The target is a Nudix hydrolase domain-containing protein.

Target sequence: MAERQGRGPRRGGPGTEPAEVRQAARVVLLDPDDRILLLHGFEPDNPADTWWFTPGGGLEGGETHEEAARRELAEETGITDAVLGPVLWKRRCAFPFDGRRWEQDEWYYLGRTDRTDTHLAGHTDLERRSVSGLRWWTSEELSASHETVYPTRLAELLRTLLDEGPPNAPVRLETERV

Starting minibinder, 63 residues: SFDSGFDPIRLAMMAYMKKMRKIRASGSKEAKKEMERARKEFQKLFKKLLKEEKERKKEKKKQ

Backbone model:
Amino acid sequence: MAERQGRGPRRGGPGTEPAEVRQAARVVLLDPDDRILLLHGFEPDNPADTWWFTPGGGLEGGETHEEAARRELAEETGITDAVLGPVLWKRRCAFPFDGRRWEQDEWYYLGRTDRTDTHLAGHTDLERRSVSGLRWWTSEELSASHETVYPTRLAELLRTLLDEGPPNAPVRLETERV
Amino acid sequence: SFDSGFDPIRLAMMAYMKKMRKIRASGSKEAKKEMERARKEFQKLFKKLLKEEKERKKEKKKQ
């Protein structure tokens, strides 16, 4: 019964234990014209409150971050032929939860694909309330947009990536705190 | 299934972070009260989502 083992929250005793860290992987996916693919989400209780974000999600079973990035990309966009490059950025989110400090660590992979057609593969009833579409954005569109985009400062990060190429080592983005 | 193309935990976190950032930026005299209300709502939702993720991981252990 060998099962894939994701790193999930698992704590010992109460109150004094170290934070559990959820691991996640995301993809900065570029097409041949250097457009980035983003998912469109909105607040379920306030649908006018919307944002765009990179494909990705939590690690499952015994996946590596790269395996999770590839799986999530296929599930969310239908794209299975992306070539993944280096990890560009890492971001940690941290906040108090249930008397403890909860954290999530996200790795952002560079990805490239020749495909520009996408679909909401595998999306279900839950997804209808949170994700409404996919869009390829130019860096210029991101810079001019007033819409909320994650990670924060994505337009600046993307311009740096396109102008200078991938960094020599992953850039640690500012920790998201509440 | 929650793993079919979606990261509800990240979406909840993004919504929460956006709301908190907006409240802090508002300059409202009621900002502390608004942040506490938002925090309570997030805690309730997040606990539910973590439970559902754990259940999904159990289901993936076969059958």

The target's site includes a charged, polar region (R22, R26, Q104, E106) and two aromatic patches: W51, F53 and Y150, and F95, F97 and W102. The binder meets it with an N-terminal loop and two helices. All structures and outcomes here are computed, not measured. Each candidate makes substitutions in the reference, the best binder so far, and is compared with it.

## Candidate 1

Q: Binder L50, in helix 2, rests against target F97 and W102. What does L50->V do?

A: Predicted affinity falls, and no reliable pose emerges. Valine may be too short to reach these rings, and it favors helices less. L50 stays.

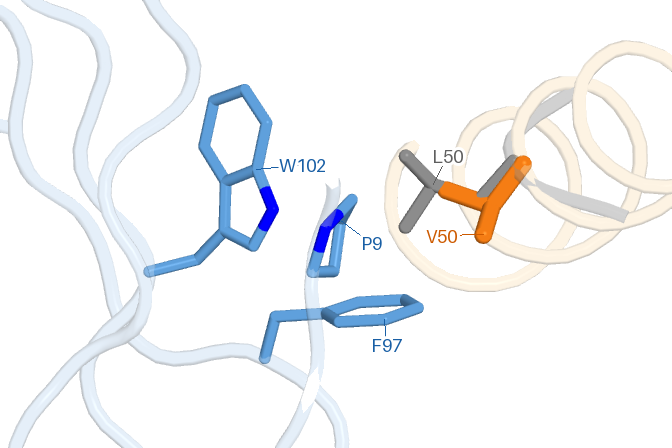
L50->V overlaid on the reference pose, with the old side chain gray, the new one orange and target P9, F97 and W102 blue. Here and below, any dashes link polar atoms that lie close in one sampled model; some don't hold up in repeat predictions, and the text doesn't count them.

## Candidate 2

Q: Binder loop residue S4 has no lasting partner, while F42 in helix 2 touches target F95. How does S4->Y + F42->L fare?

A: Predicted affinity is lower, with the binder's placement uncertain. Crowding by tyrosine or loss of an aromatic contact could be responsible. Neither substitution is kept.

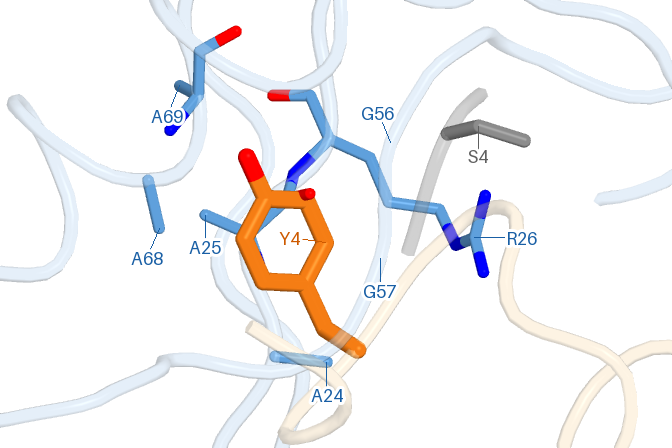
S4->Y overlaid on the reference pose, near target R26, G56 and G57.

## Candidate 3

Q: Binder E53, in helix 2, forms a salt bridge with target R22. What follows from E53->A?

A: Predicted affinity falls, and the pose is unresolved. Alanine cannot pair with arginine, so the bridge probably matters. E53 stays.

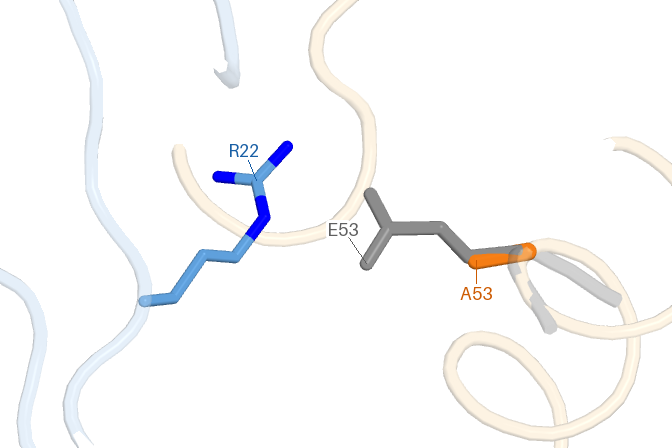
E53->A overlaid on the reference pose, beside target R22.

## Candidate 4

Q: Binder M13, in helix 1, nestles among target C93, F95, W102 and Q104; binder K57, in helix 2, grazes target L59. What about M13->L + K57->E?

A: Predicted affinity is essentially unchanged, so the reference stands. L13 keeps those partners except Q104, E57 touches target E60, and binder Q43 loses its hydrogen bond to target D98's backbone. Leucine seems an adequate hydrophobic replacement.

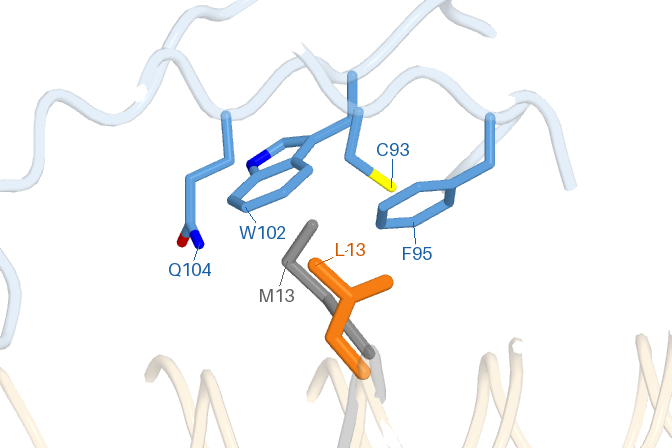
M13->L among target C93, F95, W102 and Q104.

## Candidate 5

Q: Binder loop residue F6 lies against target E127 and V131, and binder M13 occupies its largely hydrophobic pocket. What does F6->E + M13->N do?

A: The pair has lower predicted affinity and no dependable pose, and is dropped. Polar replacements probably weaken packing, though neither can be singled out.

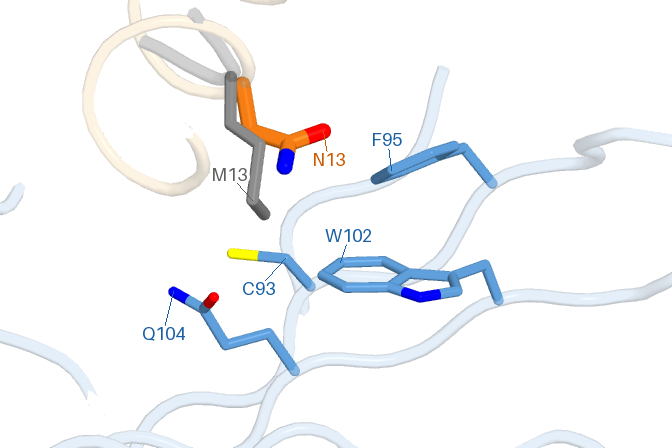
M13->N overlaid on the reference pose, among target C93, F95, W102 and Q104.

## Candidate 6

Q: With binder M13 beside target F95 and W102, and binder E53 paired with target R22, how does M13->L + E53->N compare?

A: Predicted affinity falls, no clear pose is found, and the reference stands. Since candidate 4 tolerates L13, the likelier cause is losing E53's charge, consistent with candidate 3.

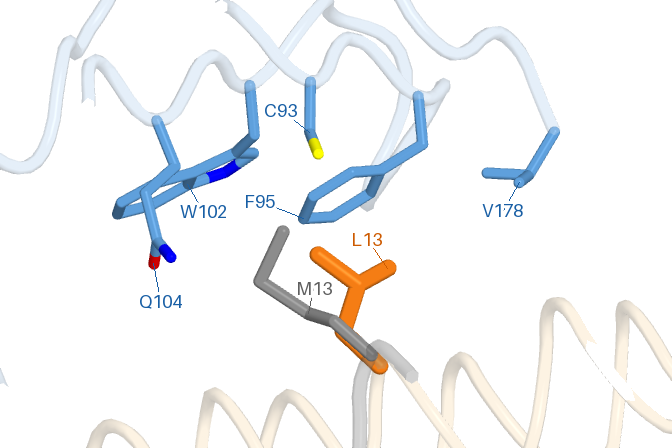
M13->L with target C93, F95, W102, Q104 and V178.

## Candidate 7

Q: Binder R10, in helix 1, makes salt bridges with target E106 and E176 and lies close to target R26 and R91. What happens with R10->S?

A: Predicted affinity rises sharply, and this becomes the reference. S10 hydrogen-bonds to target R26 and Q104. Binder D7 gains a hydrogen bond to target G58's backbone, and binder M17 and K18 reach target Y150 and T50, respectively, although binder Q43 loses its bond to target D98. Relief from repulsion and crowding among arginines probably outweighs the lost bridges.

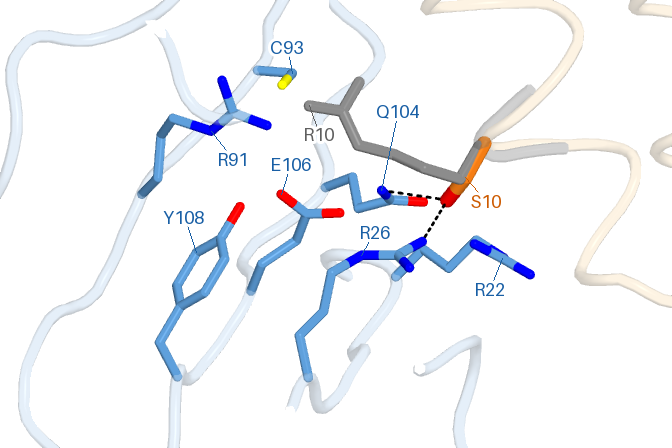
R10->S with target R22, R26, R91, Q104 and E106.

## Candidate 8

Q: The binder's terminal S1 has no stable contact, and Y16 in helix 1 touches target V178. What does S1->V + Y16->V change?

A: Predicted affinity holds level, and neither is adopted. V1 remains free, while V16 still meets target V178, joined by binder M20 and F42. These gains may offset binder D7 and L50 losing target G58 and F97, respectively.

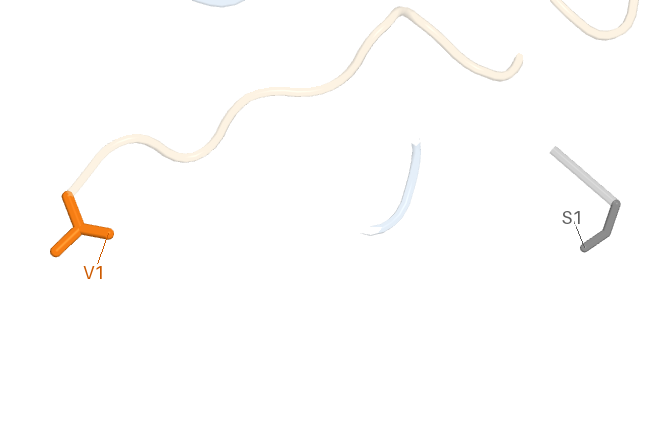
S1->V with the old binder overlaid on the new pose and no target residue close enough to draw.

## Candidate 9

Q: Binder F46, in helix 2, contacts target F95, F97 and W102. How does F46->M fare?

A: Predicted affinity is far lower, so F46 stays. Methionine retains only F97, and the pose shifts. A flexible chain apparently cannot replace a broad ring in this aromatic cluster.

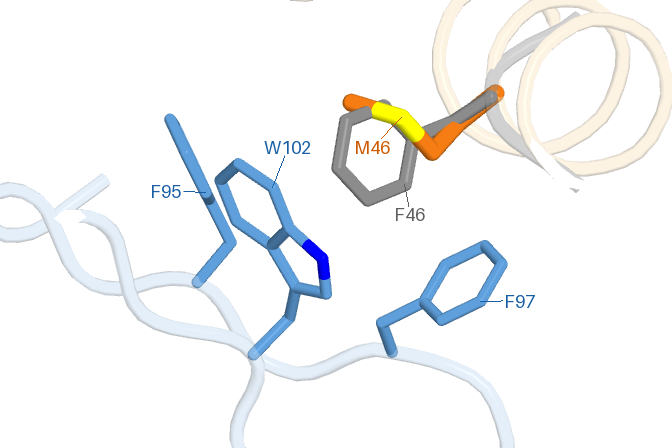
F46->M beside target F95, F97 and W102.

## Candidate 10

Q: In helix 1, binder S10 hydrogen-bonds to target R26 and Q104, while binder M14 meets target W51, F53 and Y150. What follows from S10->M + M14->L?

A: Predicted affinity falls, and both are discarded. In a shifted pose, M10 presses against target R26, F53 and Y150, while L14 loses F53 and its backbone bond to Y150. New contacts form elsewhere, but candidate 7's gains disappear. Losing serine's hydrogen bonds may contribute, though its effect is not isolated.

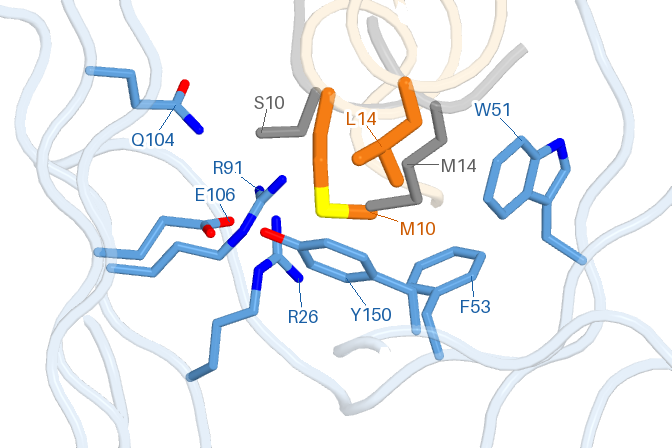
S10->M + M14->L with target R26, W51, F53, Q104 and Y150.

## Candidate 11

Q: Binder K47, in helix 2, leans on target F97. What does K47->E do?

A: Predicted affinity barely moves, and K47 stays. Glutamate also touches F97, though binder L50 loses target W102. The contact at position 47 probably depends on side-chain carbons more than charge.

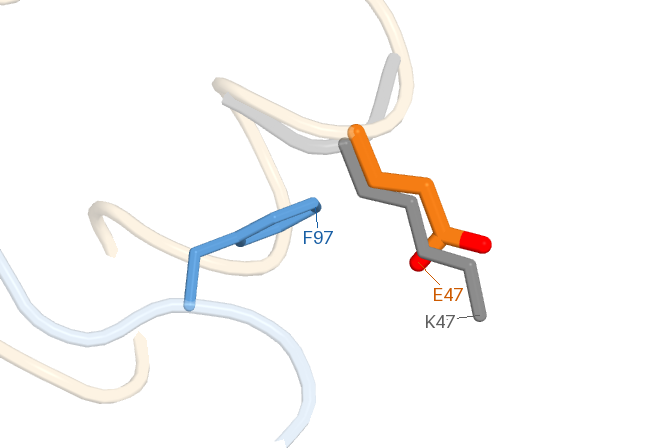
K47->E beside target F97.

## Candidate 12

Q: Binder K61, late in helix 2, has no persistent target partner. How does K61->A compare?

A: Predicted affinity is similar, leaving the reference in place. Alanine finds no partner either, suggesting that this position lies outside the interface.

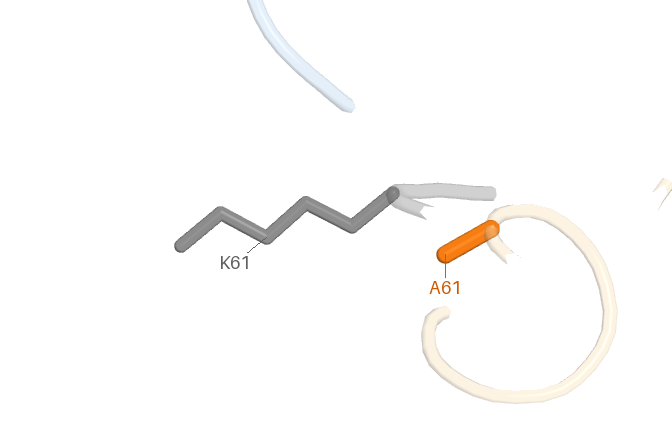
K61->A, with no target residue close enough to draw.

## Candidate 13

Q: Binder Y16 touches target V178; binder Q43, in helix 2, touches target F97 and hydrogen-bonds to target P96's backbone. What about Y16->H + Q43->E?

A: Predicted affinity rises, and both enter the reference. H16 keeps V178, and E43 keeps F97 without the hydrogen bond. Binder M13 and F42 gain target V178, while M13 leaves target C93. Closer packing around V178 may help, but neither substitution alone can be credited.

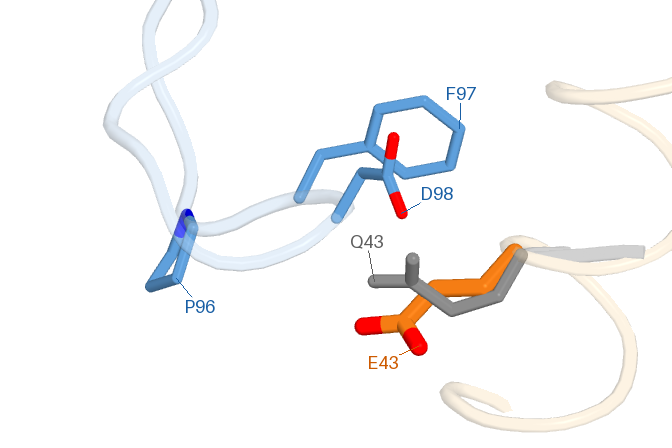
Q43->E beside target P96, F97 and D98.

## Candidate 14

Q: In the binder's loop, S1 brushes target P44, and D3's backbone hydrogen-bonds to target S130. What does S1->W + D3->S do?

A: Predicted affinity stays about the same, and neither is retained. W1 lies against target E43 and P44, while S3 has no stable partner. Losses elsewhere, including binder D7's bridge to target R26, may cancel the added packing.

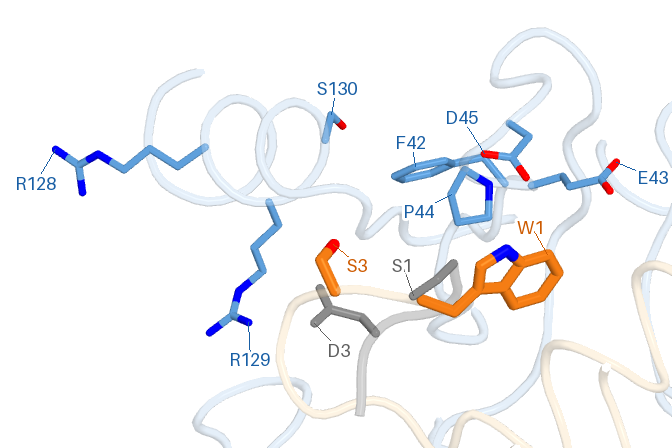
S1->W + D3->S near target E43, P44 and S130.

## Candidate 15

Q: Binder loop residue D7 forms salt bridges with target R22 and R26 and contacts target G57 and G58; binder E43 touches target F97. How does D7->K + E43->F fare?

A: Predicted affinity falls steeply, with no trustworthy pose, and the pair is rejected. Lysine facing two arginines is the likely problem, although phenylalanine could contribute.

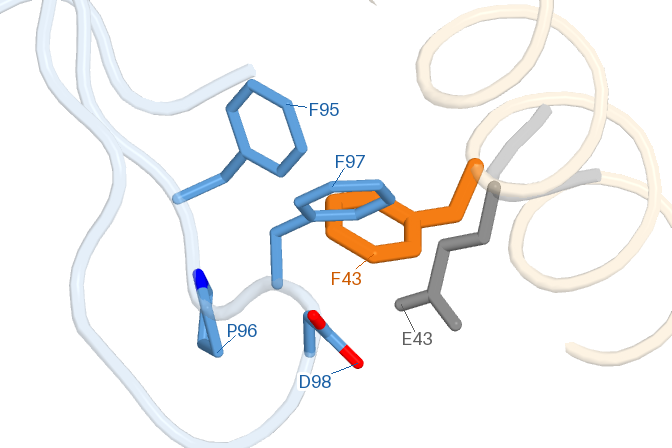
E43->F overlaid on the reference pose, near target F95, P96, F97 and D98.

## Candidate 16

Q: Binder D3 bonds through its backbone to target S130, and binder E43 rests on target F97. What follows from D3->Y + E43->V?

A: Predicted affinity is little changed, so the reference stands. Y3 only grazes target F42, V43 keeps F97, and binder F6 loses target L120. Neither acidic side chain appears essential.

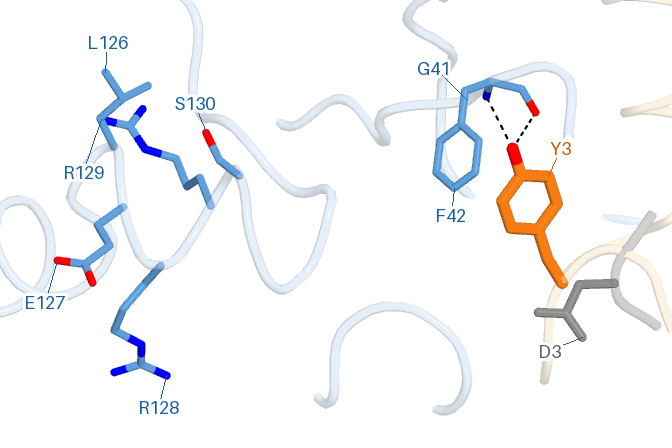
D3->Y near target F42, R128, R129 and S130.

## What the predictions favor

The best design is candidate 13, carrying R10->S + Y16->H + Q43->E. Its predicted affinity is far higher than the starting design's, and its interface is modelled with confidence.

Final sequence: SFDSGFDPISLAMMAHMKKMRKIRASGSKEAKKEMERARKEFEKLFKKLLKEEKERKKEKKKQ

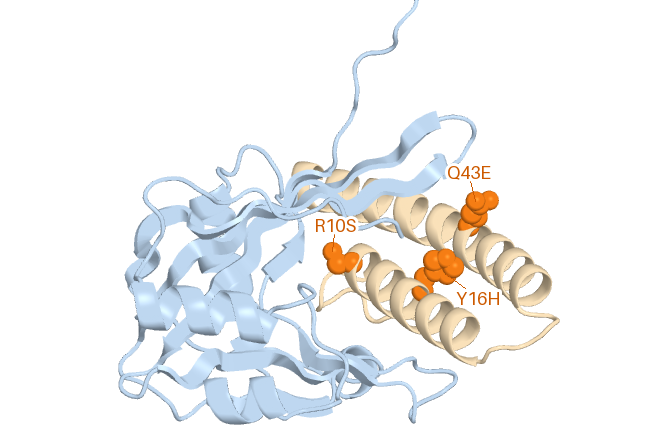
The final complex, with the target pale blue, the binder pale orange and the substituted side chains as orange spheres.

At the target's arginines, the predictions favor acidic binder residues at 7 and 53 and a small hydrogen-bonding residue at 10, where serine gives the clearest gain. Elsewhere they favor hydrophobic packing: an aromatic ring at binder position 46, leucine at 50 and methionine or leucine at 13, against the patch of target F95, F97 and W102. Binder L11, M14 and M17 cover the other aromatic patch, and binder F6 and F42 add packing, though none of these is tested alone.

Binder positions 1, 3, 16, 47, 57 and 61 tolerate the replacements tried, and 43 accepts glutamine, glutamate or valine. The predictions argue against positive charge at 7 or 10, bulk at 10, removing the charge at 53, shortening L50 and giving up the ring of F46.